User: What is the target, and where does the binder sit on it?

Target sequence: MFTRFIDQKIDYDGSQLRPHFIYENFGLIGDAIIAFRGKASVLDHLVDLEDKKKEAFIYSEDMLHFIVEHFDLDLEKAVLRQRLLIAIIKETLEVFIDKPIVRMGDDLFIDDRKLSVSIATKSLVSTLIHTGINVKSDNAPVAAIGLKDLGLENRVEYLGRFIVQRYGMEMESINLAKAKVRGVF

Starting binder sequence: MTNEEKLEKLKEMAENDDEVSKDELMNLLVPMTFAVMKVQKGDGKKKFFNFMDYLTEITEEGEKKIKVTPEVREKLKEMIKVFKEEVLN

Computed backbone of the complex, before any changes:
Amino acid sequence: MFTRFIDQKIDYDGSQLRPHFIYENFGLIGDAIIAFRGKASVLDHLVDLEDKKKEAFIYSEDMLHFIVEHFDLDLEKAVLRQRLLIAIIKETLEVFIDKPIVRMGDDLFIDDRKLSVSIATKSLVSTLIHTGINVKSDNAPVAAIGLKDLGLENRVEYLGRFIVQRYGMEMESINLAKAKVRGVF
Amino acid sequence: MTNEEKLEKLKEMAENDDEVSKDELMNLLVPMTFAVMKVQKGDGKKKFFNFMDYLTEITEEGEKKIKVTPEVREKLKEMIKVFKEEVLN
Repeated sequence: MFTRFIDQKIDYDGSQLRPHFIYENFGLIGDAIIAFRGKASVLDHLVDLEDKKKEAFIYSEDMLHFIVEHFDLDLEKAVLRQRLLIAIIKETLEVFIDKPIVRMGDDLFIDDRKLSVSIATKSLVSTLIHTGINVKSDNAPVAAIGLKDLGLENRVEYLGRFIVQRYGMEMESINLAKAKVRGVF
Repeated sequence: MTNEEKLEKLKEMAENDDEVSKDELMNLLVPMTFAVMKVQKGDGKKKFFNFMDYLTEITEEGEKKIKVTPEVREKLKEMIKVFKEEVLN
């Protein structure tokens, strides 16, 4: 799969979580993960049905975003991949952070403050994941913590590069693991 | 890309270039850091993260290229030495 960190600021409003966004904007054809930095302001493009019912709002002035597209339509597999990405993020951050990081499904918490947002969904041709890690926690609609609060504001870019490459390596390793086994009877 | 190929690319940047793509350098350093972390032989993990922190400190937001100053070149040579000693030996 393709992996890329996008050097340009991209403000995320949820409209980017759609088929071929990565291809149309960055020329990557096939399964891909990108990381980028920018604001998050999601109201009209909310995908989570409980958030929509509550009229919830996603807001951050500075977020490390990940968008993943896989060209398969298995939503359960997309949810499993989403949780694997969250686990990779947790493991990566644990290299730098002494505080316990708690994963609850597709969410990360430190000191009971929310570090992340994440959703997995599907289109007509693909499954899609958005995961965001707060850099700044100010003005969030919920109790939040960000990479700046953890002393990591200057490490956002290489964390993004590290995580997308780690995820790509994991997908390659899974493909090898399924190809090198025999069935049992 | 093999670990030997990664090292040769880093040597090329250290010896021949007056300016390098930030993208190319960072995308090379990340998998080299993985290799150092996997072997766990010394303080190479810390040195690679400290170098990436340094590169972030000397580059402004939106800059696409890094000038290979004498200081940058010396640090690149240190990373080459660390990688060779910990990963390739």

Model: The target is a bacterial DUF366 domain-containing protein. Its site centres on a helix that presents aromatic Tyr158 and Phe162 among polar Glu157, Arg161 and Gln165, with Phe96 and Arg155 nearby. The 89-residue minibinder meets it with its second and third helices. All structures here are computed, and each change in binding reflects how a prediction rates the interface, with nothing measured.

User: What do Pro31Phe and Met37Asp do in the binder's second helix?

Model: The design scores below the start, which remains the parent, meaning the best design so far. Pro31 grazes target Gln165 and Met37 rests on target Phe162, but the variant cannot be placed reliably. Added bulk or a charge beside an aromatic ring could be responsible.

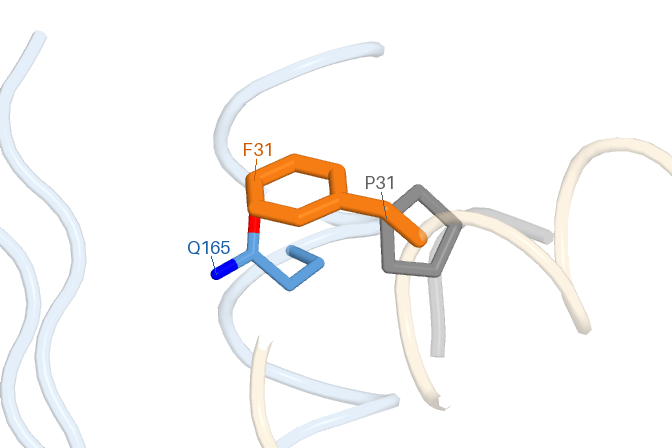
Pro31Phe near target Gln165, with the old side chain gray, the new one orange and target residues blue. Each close-up shows one of several predicted models, with close polar atoms joined by dashes; the text follows the consensus of the predictions, so the two can differ.

User: What about Asn27Asp with Phe34Leu, in the same helix?

Model: This design is expected to be a stronger binder and becomes the parent. Asp27 turns a hydrogen bond with target Arg161 into a salt bridge, and its backbone bonds to target Gln165. Leu34 keeps the target's Phe162 and Arg166 but gives up Met169, while binder Thr33 and Phe49 gain contact with Phe162. Charge pairing and a closer fit may both contribute.

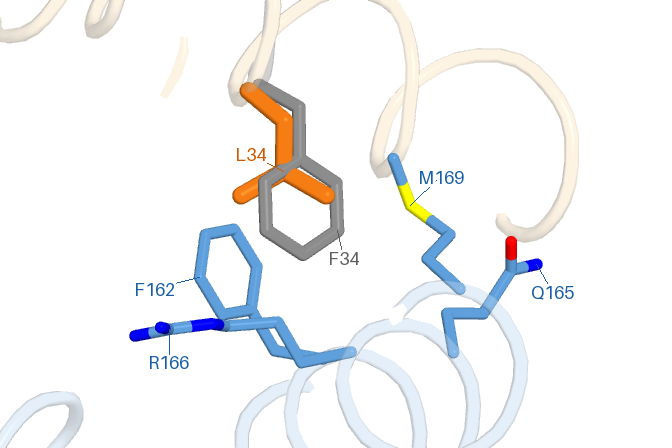
Phe34Leu with target Phe162, Gln165, Arg166 and Met169.

User: How do Met26Tyr and Asp27Tyr fare?

Model: They come out behind in the prediction. Tyr26 lies against the target's Tyr158 and Arg161 as methionine does, but Tyr27 trades the salt bridge for packing on target Gln165. Binder Phe49 also loses the target's Tyr158 and Phe162. New contacts from binder Met37 to target Glu91 and Val95 apparently do not compensate.

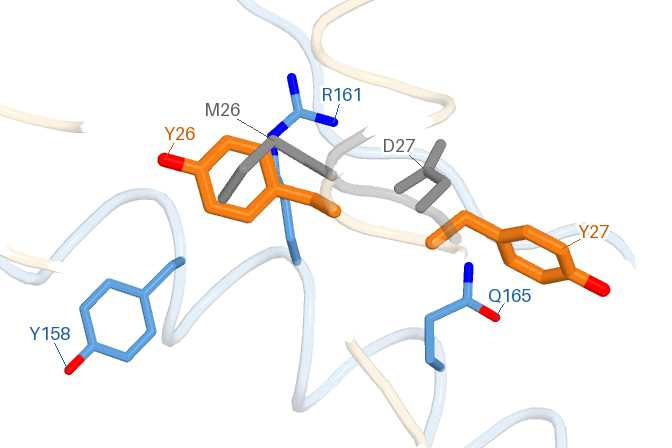
Met26Tyr and Asp27Tyr with target Tyr158, Arg161 and Gln165.

User: And Glu63Gln, in a binder loop?

Model: It is predicted to be helpful and is carried forward. Either residue only brushes target Asp7, so the contacts do not explain the gain. Removing a negative charge near that aspartate may ease repulsion.

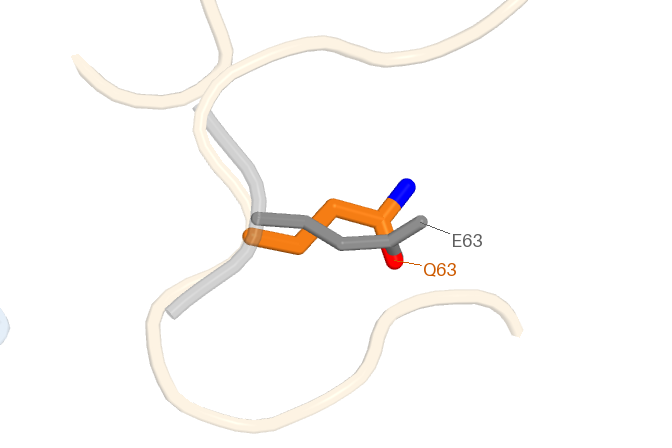
Glu63Gln, with no target residue close enough to be drawn.

User: What happens with Pro31Ser?

Model: The design scores above the parent and replaces it. Pro31 only skims the target's Gln165 and Met169, whereas Ser31 makes a backbone hydrogen bond to Gln165. Proline lacks an amide hydrogen and strains helices, so its removal may let this stretch settle. A contact between binder Leu34 and target Met169, which comes and goes among designs, is lost here.

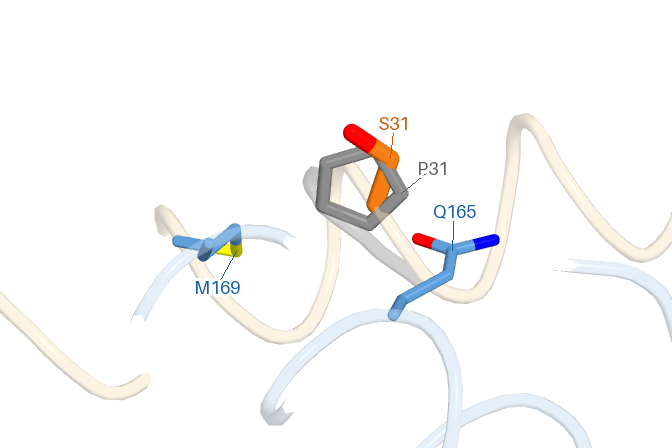
Pro31Ser with target Gln165 and Met169.

User: What does Asp27Arg do?

Model: It is expected to reduce affinity. Position 27 keeps its backbone bond to target Gln165, but loses the salt bridge to target Arg161 and puts a positive charge near target Arg4. Binder Ser31 loses its hydrogen bond too. This basic patch seems to prefer an acidic partner.

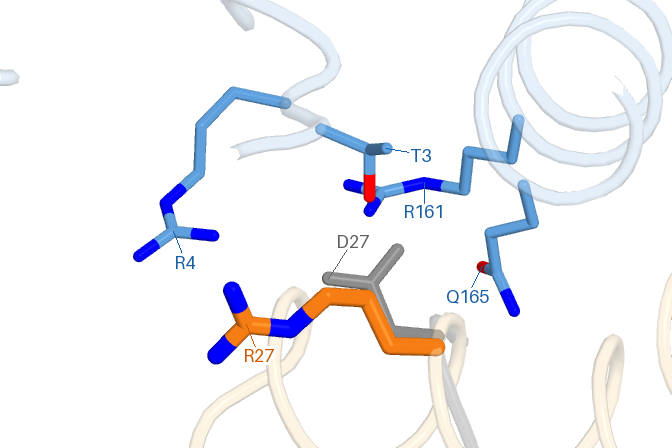
Asp27Arg with target Thr3, Arg4, Arg161 and Gln165.

User: How about Val30Met together with Phe49Ile, in the third helix?

Model: That design is expected to be a much weaker binder, and no dependable arrangement of the complex emerges. In the parent, Val30 nestles among the target's Arg161, Phe162 and Gln165, while Phe49 touches its Val95, Phe96, Tyr158 and Phe162. Methionine may crowd a snug spot, but this pair cannot separate the two effects.

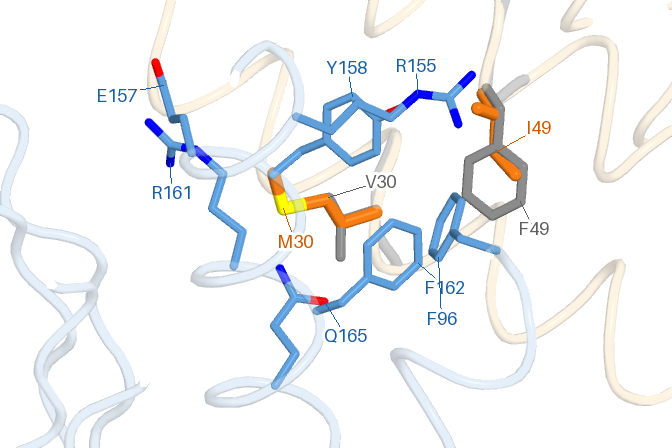
Val30Met and Phe49Ile laid onto the parent's pose, with target residues including Phe96, Tyr158, Arg161 and Phe162.

User: And Val30Tyr with Met52Phe?

Model: This scores far below the parent, again without a trustworthy placement. Met52 normally lies against the target's Tyr158 and Phe162, so both mutations put large rings at the centre of the interface. Both designs that enlarge Val30 fare badly, which suggests limited room, although neither changes it alone.

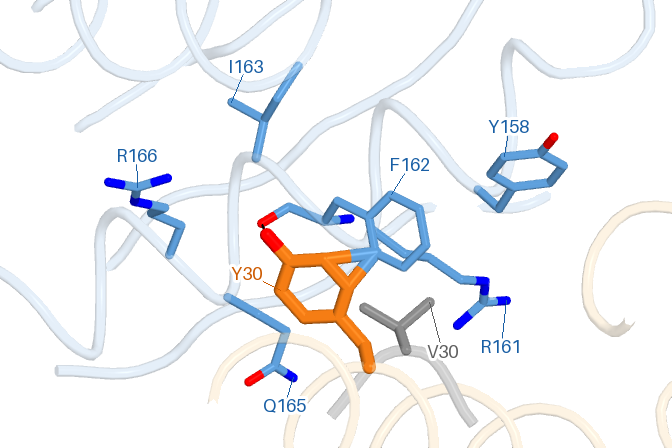
Val30Tyr with target residues including Tyr158, Arg161, Phe162 and Gln165.

User: What is the effect of Ser31Ala?

Model: It is predicted to be harmless, about level with the parent, which keeps Ser31. Alanine makes the same backbone hydrogen bond to target Gln165. The earlier gain therefore probably comes from replacing proline with a small residue, with little owed to the hydroxyl.

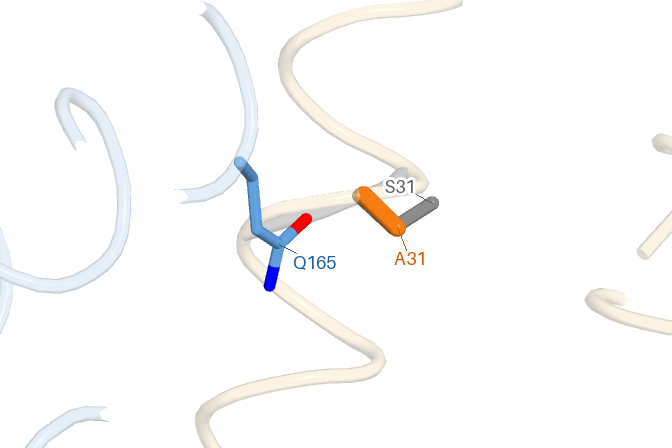
Ser31Ala with target Gln165.

User: What if Asp23Glu accompanies Asp27Arg?

Model: The pair comes out far behind in the prediction. Glu23 preserves its position's salt bridge to target Arg161 and avoids target Asp7. Arg27 hydrogen-bonds to target Thr3, but again forfeits its bridge and approaches target Arg4. Binder Met26 loses target Tyr158, and Ser31 loses its bond. The drop exceeds that of Asp27Arg alone, so the longer acid seems to add a cost in this setting.

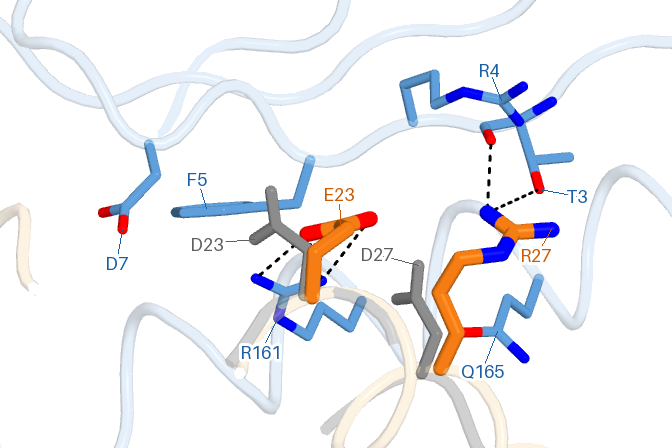
Asp27Arg and Asp23Glu with target residues including Thr3, Arg4, Asp7 and Arg161.

User: How do Asp53Asn and Thr56Val do in the third helix?

Model: Together they are predicted to be harmful. Asn53 retains the packing and hydrogen bond with target Tyr158 but cannot form the salt bridge to target Arg155. Val56 leans on Tyr158, which threonine hardly reaches. The lost charge pair plausibly outweighs the extra packing.

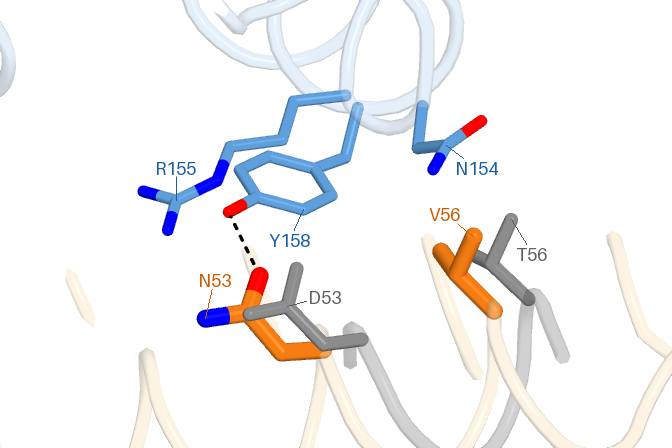
Asp53Asn and Thr56Val with target Asn154, Arg155 and Tyr158.

User: And the loop mutation Gly62Asn?

Model: It scores about the same as the parent and is not kept. Glycine has only a glancing contact with target Asp7, and asparagine finds no steady partner, as fits a position outside the main interface.

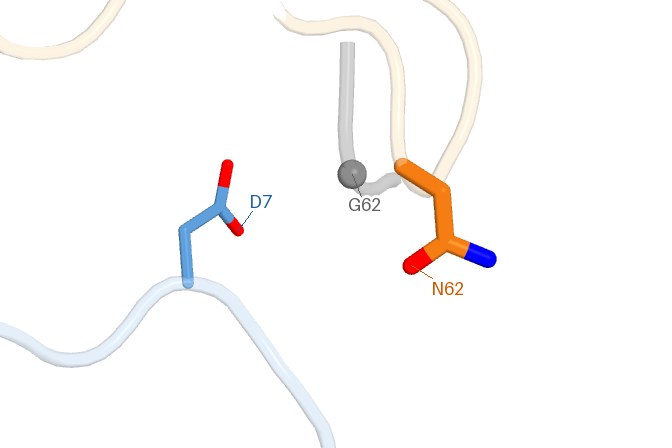
Gly62Asn with target Asp7.

User: What about Lys22Leu with Thr33Ile, in the second helix?

Model: They are expected to reduce affinity. Lys22 forms salt bridges with the target's Asp7 and Glu157, while leucine makes no lasting contact. Ile33 sits on target Phe162 just as threonine does. Losing the bridges is the likelier cause, even though binder Lys64 picks up Asp7.

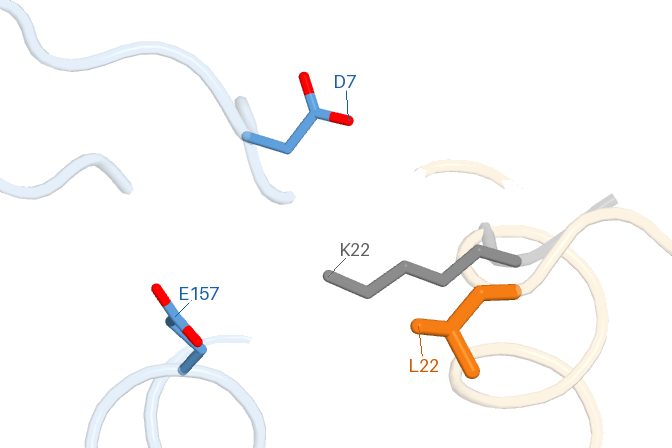
Lys22Leu with target Asp7 and Glu157.

User: What happens when Phe49Ile is paired with Met52Leu?

Model: The design comes out ahead in the prediction and becomes the parent. Ile49 keeps only target Phe96 from the ring's wider contacts, and Leu52 covers the target's Tyr158 and Phe162 as methionine does. The contacts do not explain the gain, and neither mutation can take sole credit. Since Ile49 is acceptable here, Val30Met looks more suspect in the earlier pair.

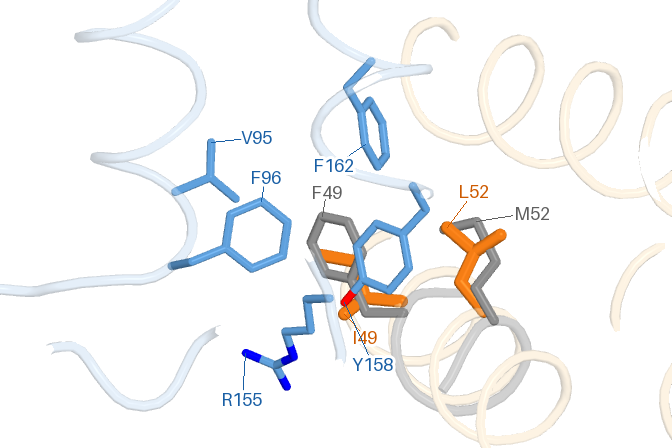
Phe49Ile and Met52Leu with target Val95, Phe96, Arg155, Tyr158 and Phe162.

User: What does Asp53Pro do?

Model: It is predicted to be very harmful. Proline touches target Arg155 but loses the salt bridge to it, along with the hydrogen bond and packing on target Tyr158. It may also distort the binder's third helix.

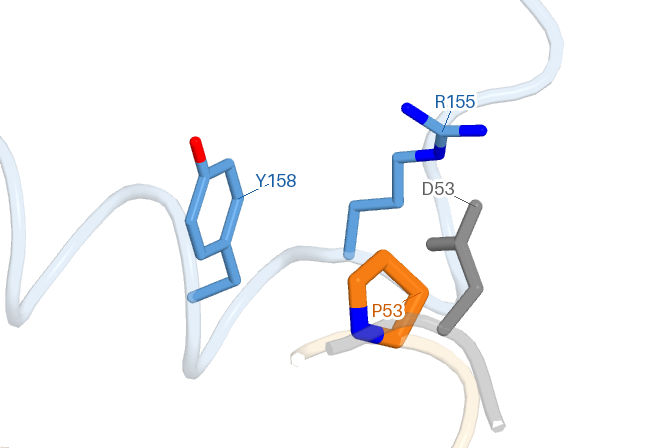
Asp53Pro with target Arg155 and Tyr158.

User: How about Asp23Ser and Ile49Glu?

Model: The design scores far below the parent. Ser23 offers target Arg161 a hydrogen bond in place of a salt bridge. Glu49 still touches target Phe96 and bonds to target Tyr158, but brings a charge among aromatic rings, where shedding water is probably costly. Binder Thr33 and Leu52 also lose target Phe162. Either mutation could contribute.

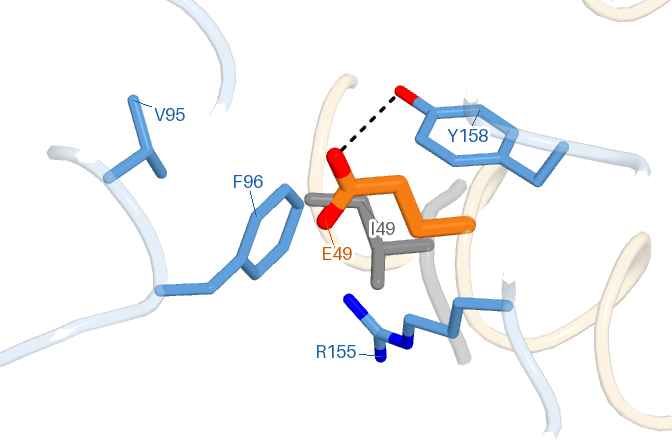
Ile49Glu with target Val95, Phe96, Arg155 and Tyr158.

User: And Met26Leu with Asp53Ile?

Model: This is expected to be a weaker binder. Leu26 keeps target Arg161 but no longer reaches target Tyr158. Ile53 rests against the target's Phe96 and Arg155, without aspartate's salt bridge or hydrogen bond. Every replacement of Asp53 loses that bridge in a design that falls behind, suggesting that the charge matters.

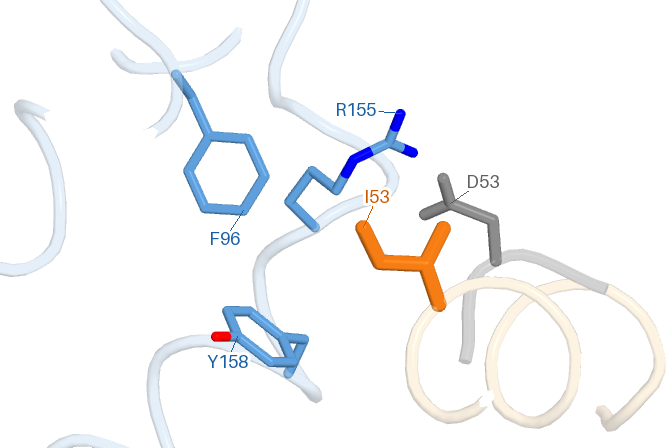
Asp53Ile with target Phe96, Arg155 and Tyr158.

User: Which design is best overall?

Model: It carries Asn27Asp, Pro31Ser, Phe34Leu, Phe49Ile, Met52Leu and Glu63Gln. It scores far above the start, with a confidently predicted interface.

Final sequence: MTNEEKLEKLKEMAENDDEVSKDELMDLLVSMTLAVMKVQKGDGKKKFINFLDYLTEITEEGQKKIKVTPEVREKLKEMIKVFKEEVLN

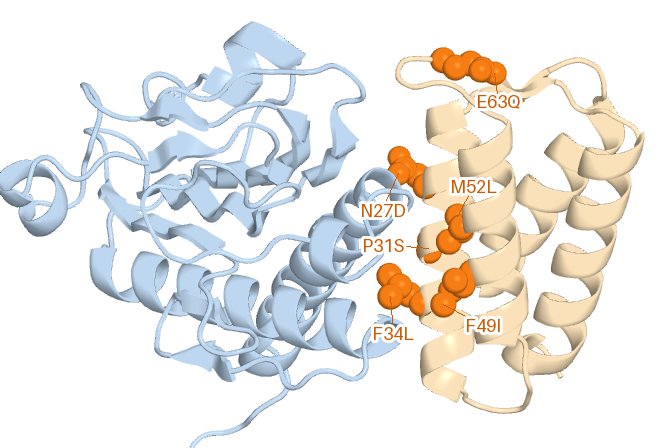
The final complex, with the target pale blue, the binder pale orange and side chains that differ from the start as orange spheres.

User: What does this target want from a binder?

Model: The predictions favor a nonpolar centre of moderately sized side chains. Binder Met26, Val30, Leu34, Met37, Ile49 and Leu52, helped by Thr33, cover the target's Phe96, Tyr158 and Phe162. Around it they favor complementary charges: Lys22 for target Asp7 and Glu157, Asp23 and Asp27 for target Arg161, and Asp53 for target Arg155, with a hydrogen bond to Tyr158. Serine or alanine suits binder position 31, whose backbone meets target Gln165, and glutamine is preferred to glutamate at 63.

They disfavor arginine at 27 and proline at 31 or 53. Paired mutations also suggest, less firmly, avoiding bulk at 30, acids at 37 or 49, and the loss of any of those salt bridges.